User: The target is a DUF2510 domain-containing protein from leotiomyceta, possibly just one domain.

Target sequence: MSTRTIYLIIYPGQRGHRAHFGIWVPYEEHGPEGTVIHVVGAPMAGFSLEFKRRYEPAETGRSINLVPIGSVLAQYVHDFRGERGRDTTPLGNLELVAAQVQPPRASANFLAPVNDVSTTNRRCQEWTMDYVRRLVALRYLNEAAVAIVQSRRDPPNVGIGLRPAAARPQQAQTTPQQGQQQAAAAAPVWVWDAEHSRYRRWDGEKWVWQE

Starting minibinder: GSGLTPEEITARAKEVVREVKKDAKEMLAQQNNELADEVKNLKFSKADKQRMFNIAKAALEAD

Modelled complex:
């Protein structure tokens, strides 16, 4: 029974943005190219499902992490042979499943800080979690895949936020200790994860859960 | 509130909308890399802009 390892593909965030997630499915075990399954867009406008065809992670130039999340039977994967590009037509079982998972709509609260869990913006990471959970529910993937993807998600407060002009006047009680202390900026911070009802912290590469 | 006048709230809400639009372009560039011109030319409908403004205004008024 032939299997295919599939991967979480991570495009790291820049300038305070959240990382972008997709699922990369190689056309051959250990092959150089495959399909990226992801949603693209922005919280204020909503997201749409997209397939990147004949995508080669090693040839993109930069800033990509591939994390194996499990193996699926190769019969569930469509090995695309057409032209390199992007489309929205699902092929094969894994992509048909992705088409059944609602992409995030425009957020009613895209400016709210992430500390308001009930109104948290839903973006590509949240859709990717939903997609992987659906694959597990349909028994394409082992439950461990959910934990792996969850461990890579950005904290709720990354890449979202109203930067009110008042924030700078509120610091009018002078410079906050000339906080150019580079070491202090690296201190880990435990943040609440509402999905798992526990605290977690980012250690620079993964989430560490508070036990 | 006595923190901000209605005029100050309006001006700040417009600043927030500009920042949100800039962030959206940066997100799309991260997602696609090779579509820089499409990202630079990203447009929001008048309804989208009004909704962004209304949300920013409400958030500022709640402070």
């Amino acid at each position: 029974m032939s299997t295919r390892t599939i991967y979480l593909i991570i495009y790291p965030g820049q300038r305070g943005h959240r990382a972008h997630f997709g699922i990369w499915v190689p056309y051959e075990e250990h092959g150089p190219e495959g399909t990226v399954i992801h949603v693209v867009g922005a919280p204020m406008a909503g997201f749409s499902l997209e397939f990147k065809r004949r995508y080669e992670p090693a040839e993109t130039g930069r800033s990509i992490n591939l994390v194996p999340i499990g193996s699926v039977l190769a019969q569930y994967v469509h090995d695309f042979r057409g032209e390199r590009g992007r489309d929205t037509t699902p092929l094969g079982n894994l992509e048909l499943v992705a088409a059944q998972v609602q992409p995030p709509r425009a957020s009613a609260n895209f400016l709210a800080p992430v500390n308001d869990v009930s109104t948290t913006n839903r973006r590509c990471q949240e859709w990717t979690m939903d997609y992987v959970r659906r694959l597990v529910a349909l028994r394409y993937l082992n439950e461990a895949a959910v934990a792996i993807v969850q461990s890579r998600r950005d904290p709720p407060n990354v890449g979202i936020g109203l930067r009110p002009a008042a924030a700078r006047p509120q610091q009018a009680q002078t410079t906050p200790q000339q906080g150019q202390q580079q070491a202090a900026a690296a201190a880990p911070v435990w943040v609440w994860d509402a999905e798992h009802s526990r605290y977690r912290r980012w250690d620079g590469e993964k989430w560490v859960w508070q036990e | 509130g006595s923190g901000l006048t209605p005029e100050e709230i309006t001006a700040r809400a417009k600043e927030v909308v500009r920042e949100v639009k800039k962030d959206a372009k940066e997100m799309l560039a991260q997602q696609n890399n090779e579509l820089a011109d499409e990202v630079k030319n990203l447009k929001f409908s008048k309804a989208d802009k009004q909704r962004m403004f209304n949300i920013a205004k409400a958030a500022l008024e709640a402070d």

All structures and binding effects here are computed predictions, not measurements. What does N32Q do?

Expert: N32Q is predicted to be deleterious. The binder's loop residue Asn32 grazes target Val40, Glu50, Lys52 and Arg86. The longer glutamine may fit poorly there, but the variant cannot be placed reliably.

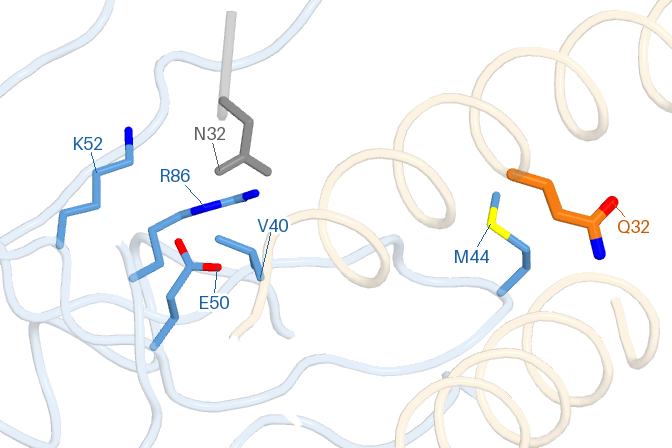
N32Q overlaid on the earlier pose, with the old side chain gray, the new one orange and target residues, including Glu50 and Lys52, blue. Here and below, any dashes link polar atoms that lie close in one sampled model; the text counts only contacts that most of the models share.

User: What about L28P/R51I?

Expert: Predicted binding is weaker. Binder Leu28 rests against target Gly41, while Arg51 hydrogen-bonds to the target backbone at Met44 and Ser107. Proline could distort helix 1, and isoleucine's side chain cannot make those bonds. Either may contribute, and the new pose is uncertain.

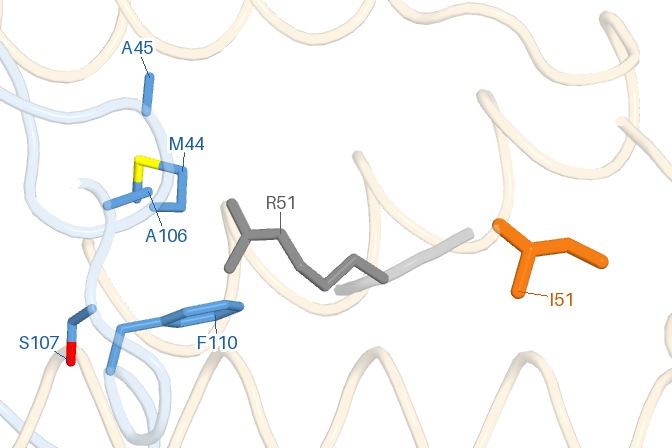
R51I overlaid on the earlier pose, near target Met44 and Ser107.

User: And M27Q?

Expert: This swap is predicted to be deleterious. Met27, in binder helix 1, lies against target His17, Ala42 and Pro43. A polar amide probably suits that largely nonpolar patch less, though no dependable pose emerges.

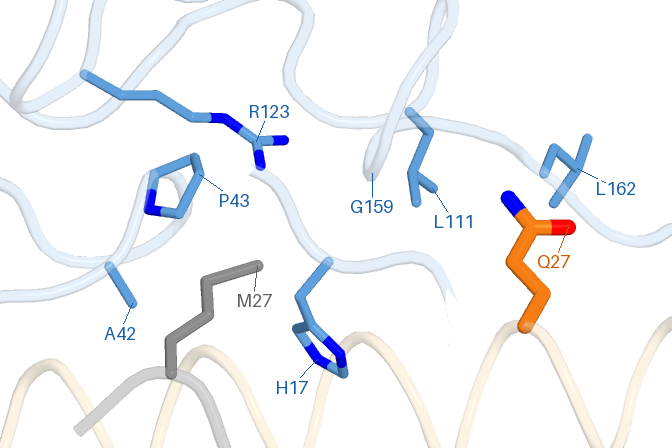
M27Q overlaid on the earlier pose, beside target His17, Ala42 and Pro43.

User: How does R12L/M27L fare?

Expert: It weakens predicted binding, so the start remains the current lead. Binder Arg12, in helix 1, only brushes target Ala165. Branched leucine may not reproduce Met27's fit, but the pose is unreliable and neither swap is isolated.

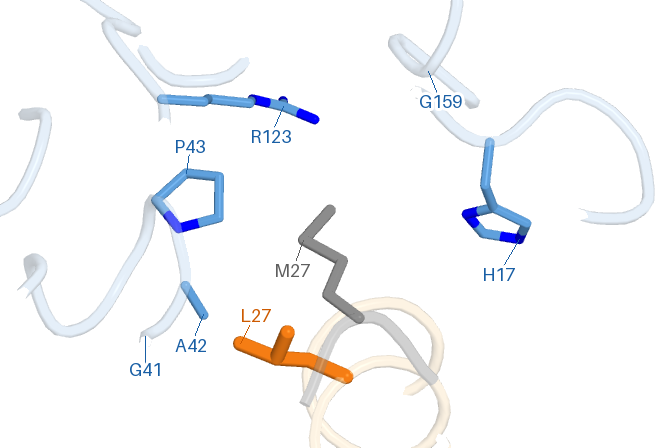
M27L near target His17, Ala42 and Pro43.

User: What happens with D63Q?

Expert: Predicted binding is much stronger, and this design becomes the current lead. The binder's terminal Asp63 has no lasting contact, whereas Gln63 settles against target Leu162, as binder Leu60 now does too. Removing a charge may help this end approach a hydrophobic side chain.

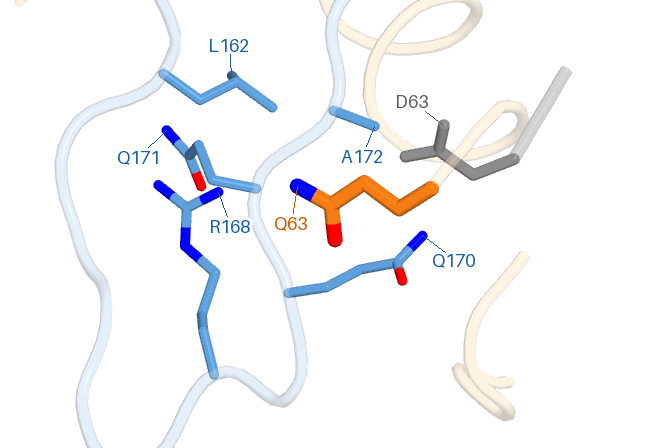
D63Q beside target Leu162.

User: And adding I55Q?

Expert: That is predicted to be deleterious. Ile55, in binder helix 3, contacts target Asn109, Phe110 and Leu111. Glutamine keeps Phe110 and hydrogen-bonds to the backbone of Ser107 and Phe110, which here apparently fails to repay the lost packing.

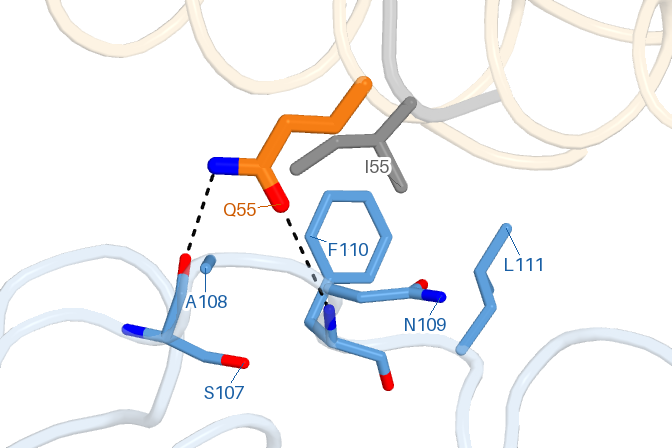
I55Q along the target loop from Ser107 to Leu111.

User: What does L60F do?

Expert: It makes predicted binding much weaker. Leu60, in binder helix 3, touches target Leu162, but phenylalanine finds no stable contact and the binder shifts. The ring may be too bulky.

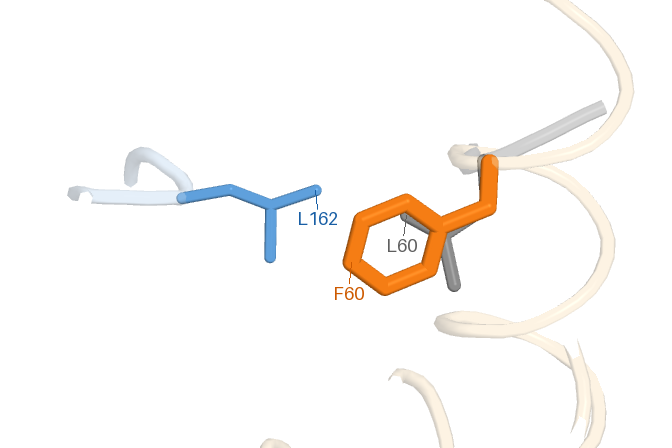
L60F with target Leu162.

User: How about D37Q?

Expert: D37Q is predicted to be deleterious. Neither residue at this helix 2 position touches the target consistently. Binder Leu60 loses target Leu162, but the local contacts do not explain why.

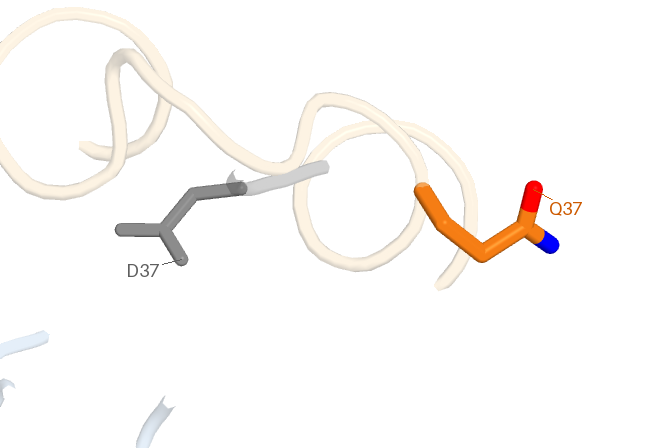
D37Q with the old binder overlaid on the new pose and no target residue close enough to draw.

User: And Q30A?

Expert: Predicted binding is far weaker. Gln30, in binder helix 1, hydrogen-bonds to the backbone of target Tyr11, Pro12 and Arg18 and leans on His20. Alanine merely skims Tyr11, suggesting that the amide and its reach anchor this region.

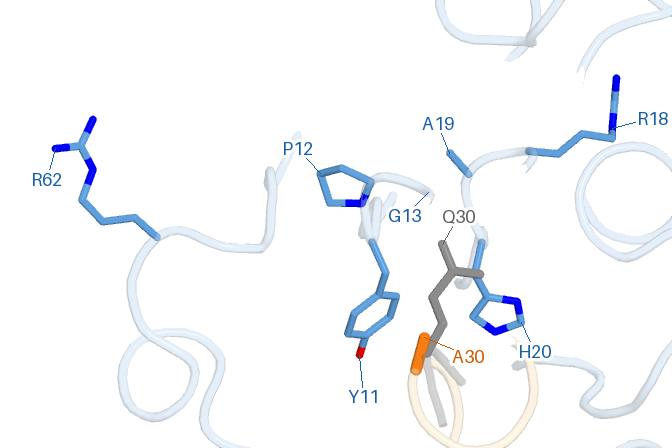
Q30A near target Tyr11, Pro12, Arg18 and His20.

User: What about N33P/I55Q?

Expert: The pair is predicted to be beneficial and joins D63Q in the current lead. Binder loop residue 33 contacts target Arg62 before and after. Gln55 gives up target Leu111, keeps Asn109 and Phe110, and hydrogen-bonds to the backbone of Ser107, Ala108 and Phe110. Since I55Q alone fares worse, Pro33 appears to make the difference, perhaps by stiffening the loop.

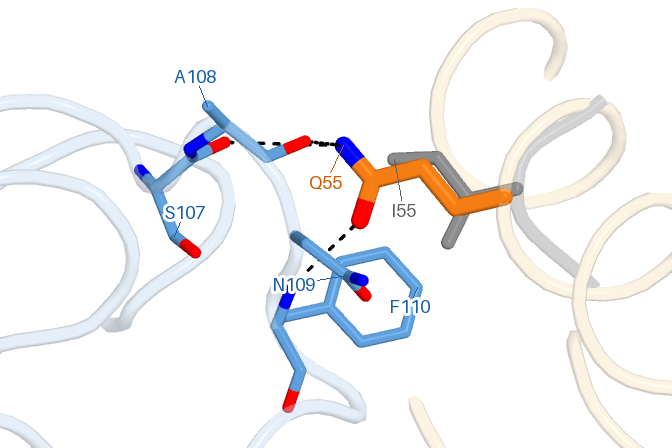
I55Q near target Ser107 to Phe110, with the old binder overlaid on the new pose.

User: How does E19A/Q55I compare?

Expert: It is predicted to be neutral, so the current lead stands. In binder helix 1, Ala19 loses a faint contact with target Arg163. Ile55 retains target Asn109 and Phe110 without the hydrogen bonds. Either residue may serve at 55 here, or the swaps may offset each other.

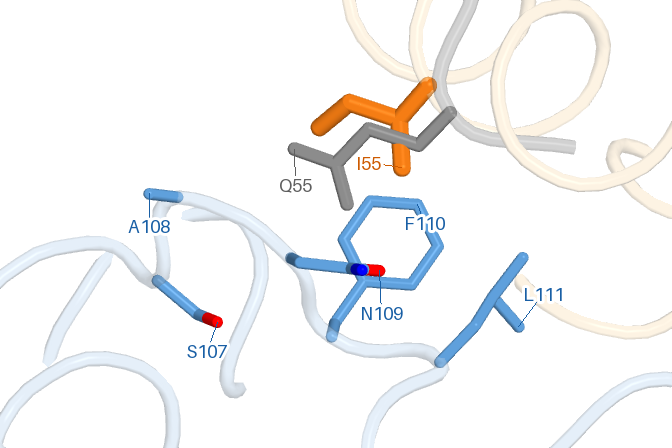
Q55I beside target Asn109 and Phe110.

User: And Q63V?

Expert: Predicted binding is essentially unchanged, and the binder keeps Gln63. Valine only grazes target Leu162, so the earlier gain may owe more to removing aspartate than to glutamine's own packing.

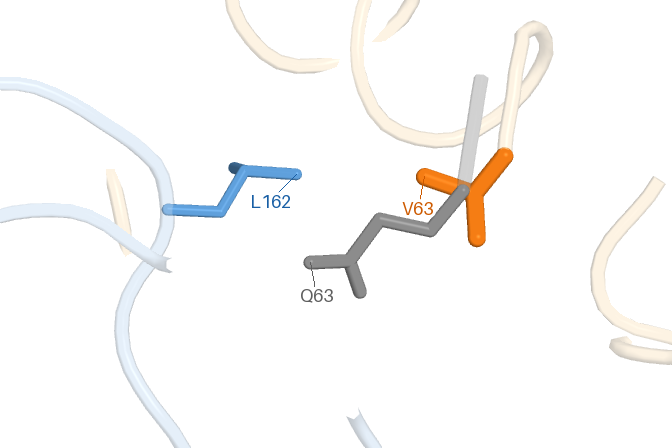
Q63V with target Leu162.

User: What does L28I/A59M do?

Expert: This design is predicted to be deleterious. Binder Ile28 loosens the contact with target Gly41. In helix 3, Ala59 touches target Leu162, and methionine reaches Leu111 as well, so additional contact does not guarantee a gain.

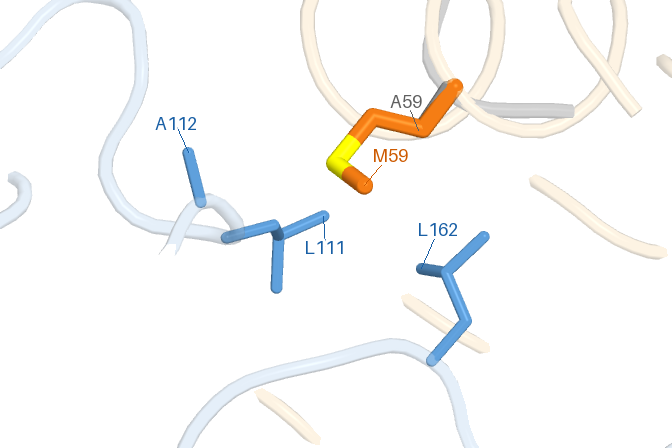
A59M near target Leu111 and Leu162, with the old binder overlaid on the new pose.

User: And L28I alone?

Expert: It is predicted to be neutral and is not kept. The contact with target Gly41 loosens just as before, which points to A59M as the liability in the pair, possibly through crowding.

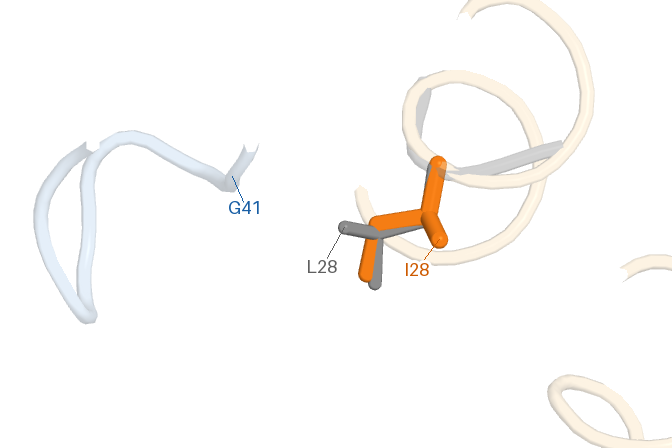
L28I beside target Gly41.

User: How about D48I/L60V?

Expert: Predicted binding is stronger, and both helix 3 swaps enter the current lead. Binder Asp48 scarcely reaches target Met44, whereas isoleucine nestles against Met44 and Ala45. Val60 preserves the contact with target Leu162. The new hydrophobic packing is a plausible cause, but neither swap is tested alone.

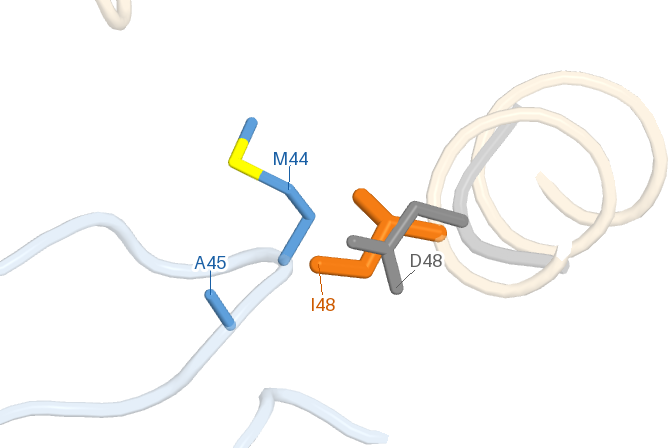
D48I with target Met44 and Ala45.

User: What happens with Q31D/V60L?

Expert: It is predicted to be strongly deleterious. Gln31, in binder helix 1, sits against target His20 and Val40, hydrogen-bonds to Gly41's backbone, and engages Lys52 through its own backbone. The variant has no trustworthy pose. Because earlier leads accommodate Leu60, the shorter, charged Asp31 is the likelier cause, though it is not isolated.

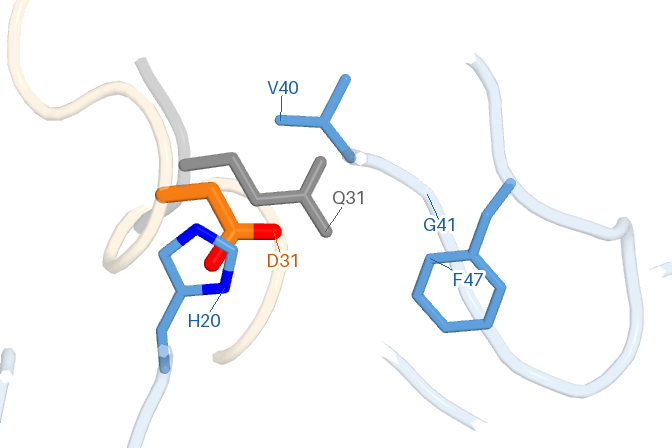
Q31D near target His20, Val40 and Gly41.

User: Which design ranks highest overall?

Expert: The one carrying N33P/D48I/I55Q/L60V/D63Q, whose predicted binding is much stronger than the start's.

Final sequence: GSGLTPEEITARAKEVVREVKKDAKEMLAQQNPELADEVKNLKFSKAIKQRMFNQAKAAVEAQ

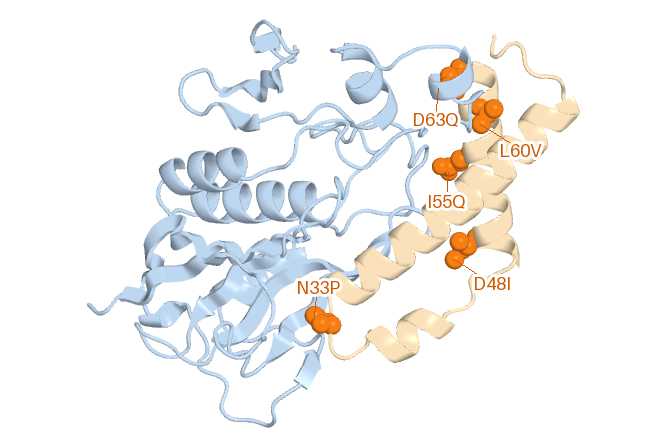
The final complex, with the target pale blue, the binder pale orange and side chains that differ from the start as orange spheres.

User: What does this target want from a binder?

Expert: The predictions favor glutamines at binder positions 30 and 31, bonding to the target backbone, with Met27 against target Ala42 and Pro43. In the following binder loop, they favor Asn32 and, alongside Gln55, Pro33.

On binder helix 3, the preferred design covers target Met44 with hydrophobic Ile48 and Met52, while Arg51 bonds to its backbone. Position 55 meets target Phe110 with glutamine or isoleucine, depending on context. Around target Leu162, modest, uncharged binder side chains are favored: alanine at 59, valine or leucine at 60, and glutamine or valine at 63.

The predictions disfavor bulk at binder positions 59 and 60, aspartate at 63, alanine at 30, and glutamine at 27, 32 or 37. Pro28, Ile51 and Asp31 also look risky, although each appears only in a paired swap.